Side-chain swaps in a minibinder against a RelE/ParE family toxin

The target is a bacterial RelE/ParE family toxin from a type II toxin-antitoxin system.

Target sequence: MSHRVYIRPEAEQDIEDAAAWYTQQRPGLGQAFLDEVVKSFEQIAEEPRLYPIVHRDTRRALINRFPFGVFYRIEPDFIVIVAVMHGSRDPQRWKQRT

Starting binder sequence: DEENEADIDFLIFKIRLYIFQIKLALKELEKAEKEGDEEKREEEIKFIKKYVEEAIKTIEKLLKVLEKQ

This is the structural model for those sequences.
Amino acid sequence: MSHRVYIRPEAEQDIEDAAAWYTQQRPGLGQAFLDEVVKSFEQIAEEPRLYPIVHRDTRRALINRFPFGVFYRIEPDFIVIVAVMHGSRDPQRWKQRT
Amino acid sequence: DEENEADIDFLIFKIRLYIFQIKLALKELEKAEKEGDEEKREEEIKFIKKYVEEAIKTIEKLLKVLEKQ
């Protein structure tokens, strides 16, 4: 169905910032977070319509074991990852990107 | 230290994502060739080239970080 996964620079920065923060908390925790992010992107690419729409055309897939969501949109020929944010963060932070 | 660990982990993550994107593009390239869709074929080749180039750049960055340890 969906073919390509494009990660917006802001979402890439979200991921880098979160992983660095987890590494500061405990060695290896940043790597564990990144592993779960990769798995989430693979699952989104495999079944892009499985996860619920949470705002307009933006969907949210929850990352396993970490309190983060992957926010993405389905375009005709690709999936765009808009944000990767902690569940307690103000929704406006990712809505501004949509 | 923690900053180097985070940098290494993130560079490896980016490489894994580029490989994942290349695999998806190769599947779409195969489909386009079977269907005779020349426009889609050329598009997927461009993406594969881009992702391969980005993966190489990222691998080079990783090697530089490892050499400084």

Every structure and effect described here rests on a computed prediction of the interface, and none has been measured.

Trial 1 swaps binder Phe10 to Ile and Phe20 to Leu, and the change seems to hurt predicted binding badly. In the starting design, our parent, both rings lie on the first helix. Phe10 rests against target Glu12, Ile15 and Glu16, while Phe20 covers target Val5, Phe41, Glu42 and Ala45. The variant cannot be placed reliably on the target, so we have no new contacts to read. Smaller side chains may leave both patches underfilled, but we cannot divide the blame between them.

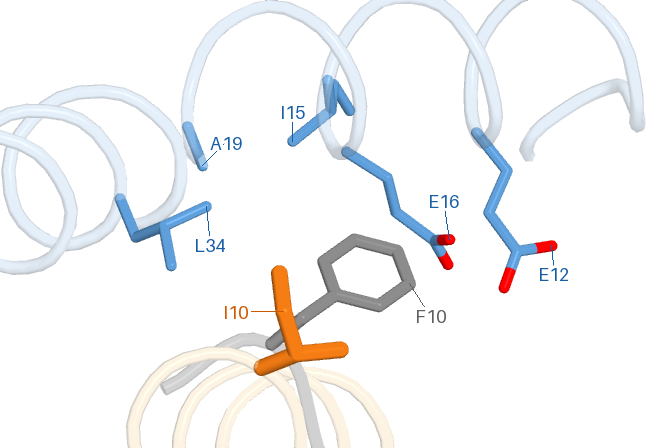
Binder Phe10 to Ile, with the old side chain in gray, the new one in orange, and target Glu12, Ile15, Glu16, Ala19 and Leu34 in blue. Only one of the repeated predictions is pictured each time, with dashes for its possible hydrogen bonds; the text counts only contacts that most of the models share.

Trial 2 takes binder Phe10 to Tyr, and the call is that predicted binding is down. Tyrosine keeps target Glu16 but loses Glu12 and Ile15, while farther along the helix binder Gln21 gains packing against target Val5. The only chemical addition is a hydroxyl, which may stop the ring from settling beside the nonpolar Ile15 in this parent. We keep the starting design.

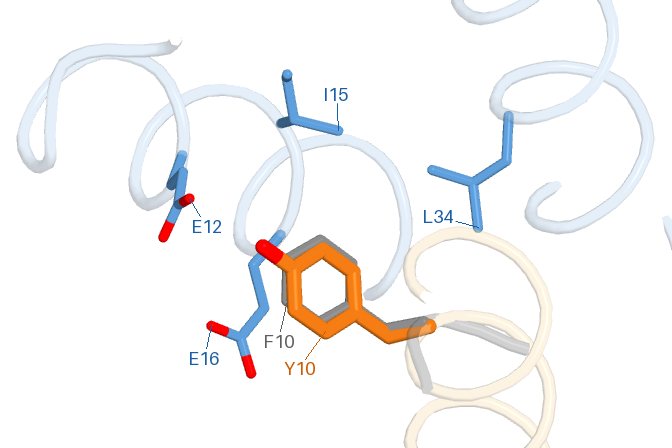
Binder Phe10 to Tyr, beside target Glu12, Ile15, Glu16 and Leu34.

In trial 3, with Leu17 to Phe in place, the binder is predicted to roughly match the parent. Leu17, midway along the first helix, touches target Phe41, and the larger ring also reaches target Val5 and Ile7. Its neighbors pick up some packing too, but binder Phe20 loses target Val5, and binder Glu43 loses its salt bridge to target Arg4. The site appears to accept extra bulk without rewarding it, and the swap is not kept.

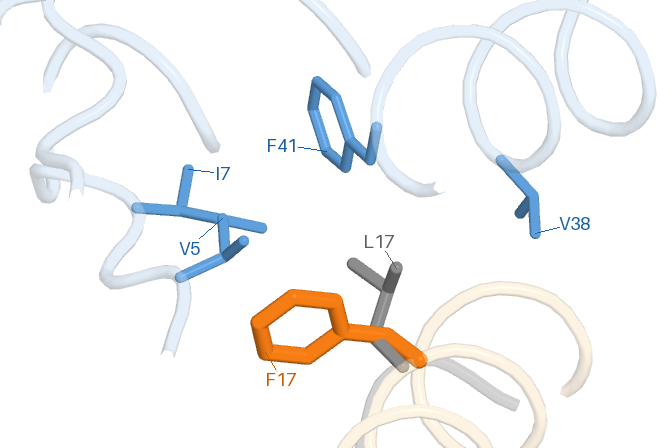
Binder Leu17 to Phe, among target Val5, Ile7, Val38 and Phe41.

In trial 4, binder Leu24 to Gln is strongly unfavorable for predicted binding. Leu24 sits toward the far end of the first helix, against target Val5 and Ala45. Glutamine gives up that packing and forms a hydrogen bond to the backbone of target His3. The likely lesson is that a hydrogen bond, which water could also supply, is poor payment for uncovering a hydrophobic patch. Leu24 stays.

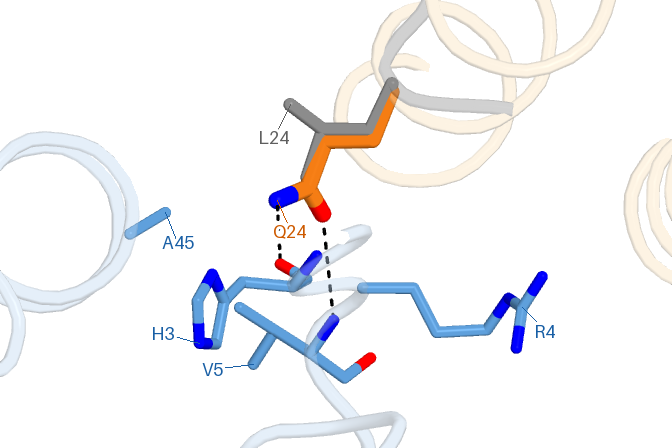
Binder Leu24 to Gln, with target His3, Arg4, Val5 and Ala45.

Trial 5 pairs binder Phe13 to Ile with Leu17 to Lys, and the computed effect on binding is very unfavorable. In the parent, Phe13 nestles among target Ile15, Leu34, Val37 and Val38, and Leu17 meets target Phe41 one helical turn later. No trustworthy arrangement emerges for the variant complex. Shrinking a ring in a hydrophobic cluster could be costly, as could burying a charge beside it, and this trial does not separate the two. Neither swap is kept.

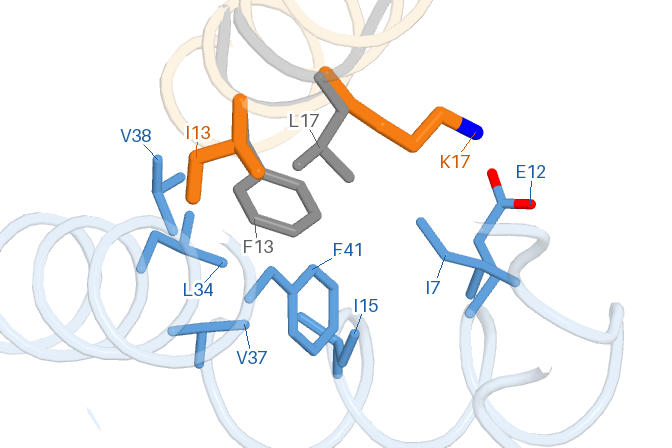
Binder Phe13 to Ile and Leu17 to Lys, laid onto the parent's pose, with target Ile7, Ile15, Leu34, Val37, Val38 and Phe41.

In trial 6, the swap of binder Glu43 to Asp seems to do nothing much to predicted binding. Glu43 reaches from the second helix to make a salt bridge with target Arg4. Aspartate has the same charge but is one carbon shorter, and it makes no lasting contact with the target. We infer that this bridge contributes little, as is common for charge pairs exposed to water. The parent is unchanged.

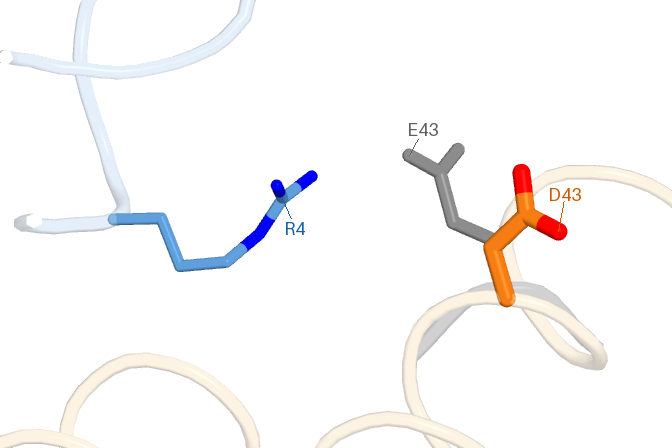
Binder Glu43 to Asp, shown with target Arg4.

Trial 7 takes binder Ala6 to Thr, and predicted binding is down. Ala6, early in the first helix, lies against target Ala20 and Thr23. Threonine holds only Ala20, although binder Glu2 now meets target Thr23 and binder Gln21 leans on target Val5. Threonine branches right next to the backbone, which may fit this spot poorly and is generally less comfortable in a helix. The swap is dropped.

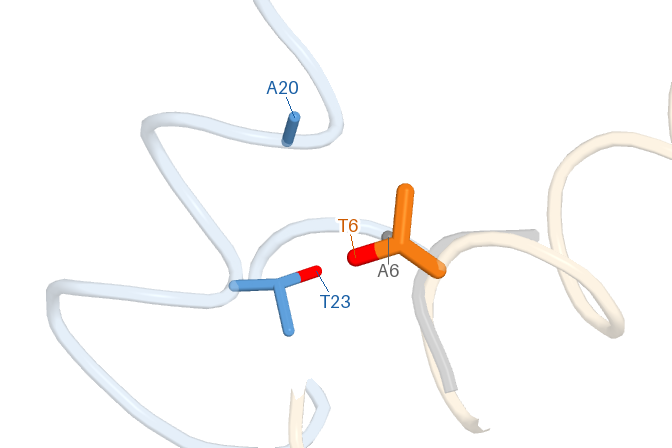
Binder Ala6 to Thr, next to target Ala20 and Thr23.

In trial 8, with Ala6 to His and Arg16 to Lys in place, the binder is predicted to outperform the parent. His6 keeps target Ala20 and trades Thr23 for Glu16 and Ala19. Lys16, also on the first helix, preserves the salt bridge to target Asp35 but loses arginine's contact with target Val38. Elsewhere, binder Phe10 and Gln21 gain packing against target Leu34 and Val5 respectively, and binder Glu43 lets go of target Arg4. A flat histidine ring may lie well along the target helix, but the credit belongs to the pair. This variant becomes the parent.

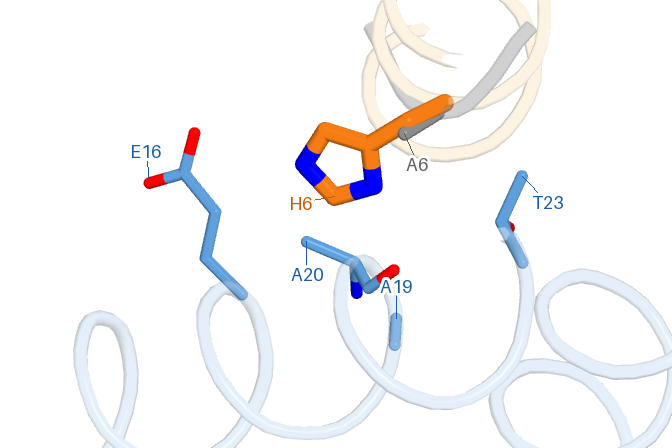
Binder Ala6 to His, alongside target Glu16, Ala19, Ala20 and Thr23.

In trial 9, binder Phe10 to Met together with Glu44 to Arg is strongly unfavorable for modelled binding. Met10 retains target Glu16 and Leu34 but not Glu12 or Ile15, and the salt bridge from binder Lys14 to target Glu12 disappears. On the second helix, the parent's Glu44 pairs with target Arg4, whereas Arg44 forms a hydrogen bond to target Ser2. Either the reduced packing or the charge reversal could be responsible, judging from this trial alone. The parent stands.

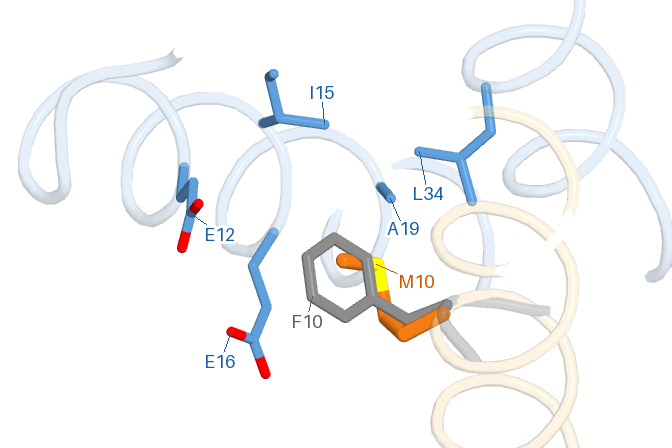
Binder Phe10 to Met, with target Glu12, Ile15, Glu16, Ala19 and Leu34.

Trial 10 swaps binder Tyr51 to Asp, and the computed effect on binding is about neutral. Tyr51, on the second helix, only grazes target Arg4, while aspartate makes a salt bridge with it. That arginine already has binder Glu44 as a partner in the parent, so another acid may have little to add. We keep Tyr51.

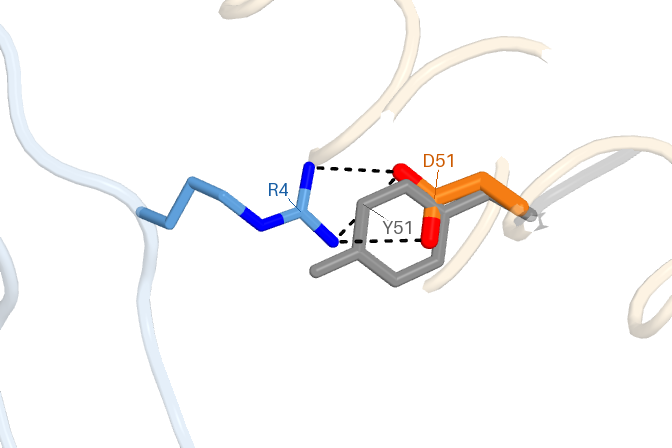
Binder Tyr51 to Asp, near target Arg4.

Trial 11 repeats binder Phe10 to Tyr on the current parent, and the swap seems to leave predicted binding about where it is. Tyrosine again touches only target Glu16, giving up Glu12, Ile15 and now Leu34. The contacts do not explain why this costs something in trial 2 and little here, but a swap's effect evidently can depend on the surrounding sequence. It is not carried forward.

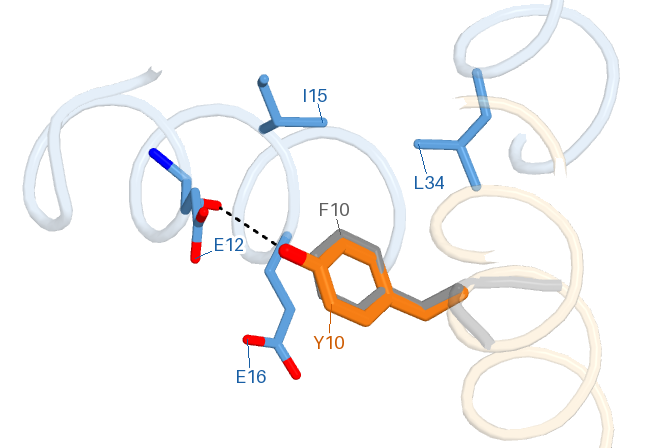
Binder Phe10 to Tyr, shown with target Glu12, Ile15, Glu16 and Leu34.

Trial 12 revisits binder Phe10 to Ile with Phe20 to Leu, and the call is that predicted binding falls. Ile10 holds target Glu16 and Leu34 but loses Glu12 and Ile15. Leu20 holds target Phe41 and Glu42 but loses Val5 and Ala45. Binder Lys23 and Lys27 gain salt bridges to target Glu42 and Glu46 respectively, and binder Lys16 reaches target Val38, while binder Lys14 loses its bridge. As in trial 4, new polar contacts appear not to repay lost hydrophobic coverage, and the parent remains.

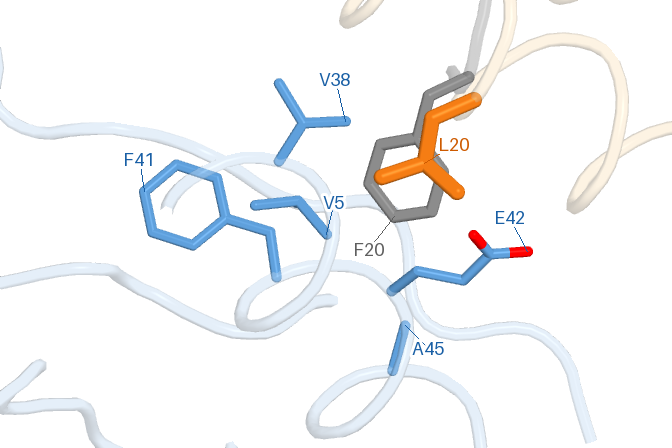
Binder Phe20 to Leu, among target Val5, Val38, Phe41, Glu42 and Ala45.

In trial 13, with Phe10 to Met alone in place, the binder is predicted to outperform the parent, and it becomes the new parent. Methionine keeps target Glu16 and Leu34 and drops Glu12 and Ile15. Binder Lys14 loses its bridge to target Glu12, and binder Gln21 its packing against target Val5. These losses do not explain the gain, though a flexible, unbranched chain may fit with less strain. Trial 9 differs from this design only by Glu44 to Arg, so we can now attribute its large loss to that swap, plausibly through repulsion from target Arg4.

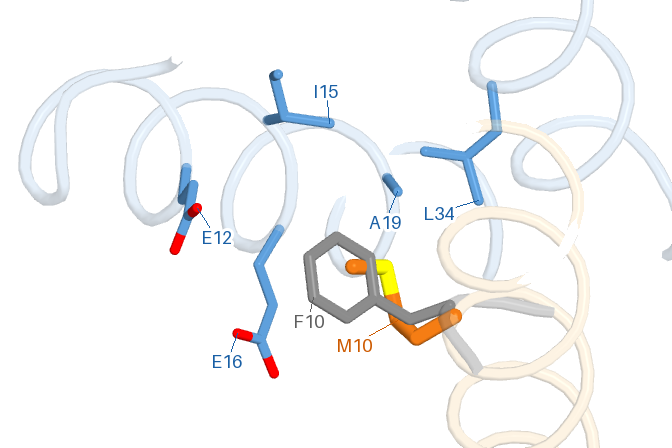
Binder Phe10 to Met, beside target Glu12, Ile15, Glu16, Ala19 and Leu34.

In trial 14, binder Leu17 to Phe with Ala25 to Asp is roughly neutral for predicted binding. Leu17 now touches target Ile7 and Phe41, and the ring adds Val5. Ala25, late in the first helix, has no consistent partner, whereas aspartate makes a hydrogen bond to target His3 and a salt bridge to target Arg4. Binder Lys14 and Gln21 regain their lost contacts, but binder Leu24 leaves target Ala45. The gains and losses may cancel, and neither swap is kept.

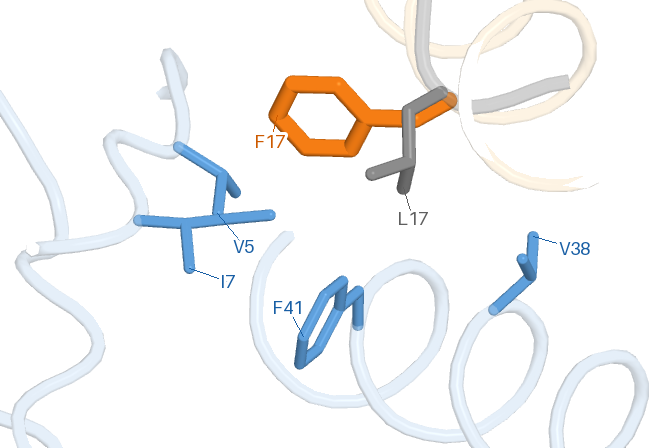
Binder Leu17 to Phe, with target Val5, Ile7, Val38 and Phe41.

Trial 15 combines binder Glu2 to Val with Phe47 to Tyr, and the expected effect on binding is about neutral. At the start of the first helix, valine lies against target Thr23 and Gln24 just as glutamate does. On the second helix, either aromatic ring rests on target Arg4. Unchanged partners are consistent with an unchanged result, and we retain the parent.

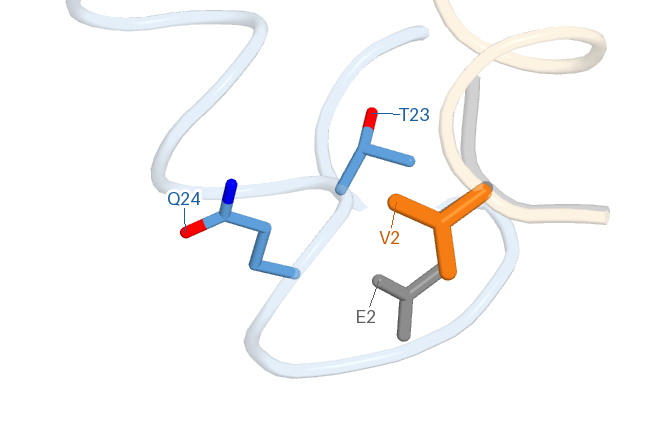
Binder Glu2 to Val, next to target Thr23 and Gln24.

In trial 16, swapping binder Glu5 to Asp and Gln21 to Asn seems to hurt predicted binding. Each swap shortens a side chain on the first helix by one carbon. Glu5 touches target Thr23 and forms a hydrogen bond to the backbone of target Gly28, and Asp5 sustains neither contact. Asn21 keeps glutamine's bond to the backbone of target Val5 and adds contact with target Arg4. Despite some gains elsewhere, binder Phe20 loses target Phe41 and binder Leu24 loses target Ala45. Lost reach or a shifted helix could account for this, but neither swap is isolated, and both are dropped.

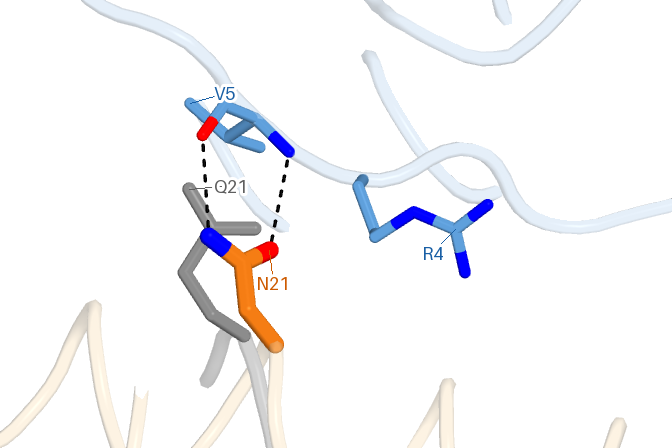
Binder Gln21 to Asn, beside target Arg4 and Val5.

The best design overall comes from trial 13 and carries Ala6 to His, Phe10 to Met and Arg16 to Lys. It is predicted to bind better than the starting design, and its interface is modelled with confidence.

Final binder sequence: DEENEHDIDMLIFKIKLYIFQIKLALKELEKAEKEGDEEKREEEIKFIKKYVEEAIKTIEKLLKVLEKQ

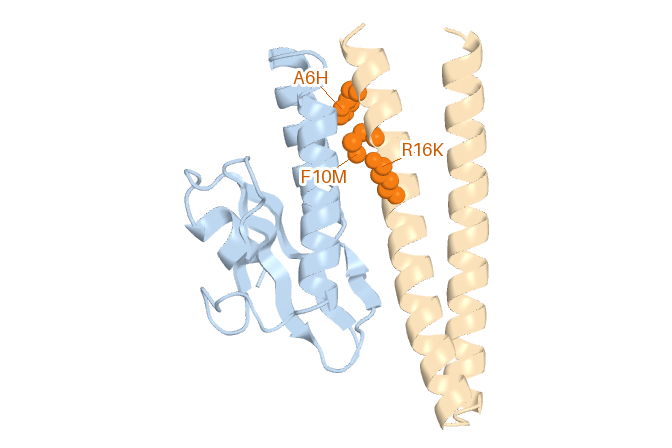
The whole final complex, with the target in pale blue, the binder in pale orange, and the changed side chains His6, Met10 and Lys16 as orange spheres.

Against this target, the predictions favor a hydrophobic stripe along the binder's first helix. Phe13 sits among target Ile15, Leu34, Val37 and Val38, Leu17 meets target Ile7 and Phe41, and Phe20 and Leu24 cover the region around target Val5 and Ala45. Binder position 17 accepts leucine or phenylalanine, and position 10 does best with methionine among the residues tried. Histidine at 6 and lysine at 16 are favored as a pair, with lysine facing target Asp35. Binder Glu5 and Gln21 supply long polar side chains that reach the target backbone, and on the second helix Glu44 and Phe47 meet target Arg4.

The predictions disfavor glutamine at binder position 24, threonine at 6 and arginine at 44. They also disfavor isoleucine at 10 with leucine at 20, isoleucine at 13 with lysine at 17, and shortening positions 5 and 21 together. Extra salt bridges to target Arg4 bring no clear predicted gain, so the favored course is to preserve the hydrophobic fit before adding polar contacts around it.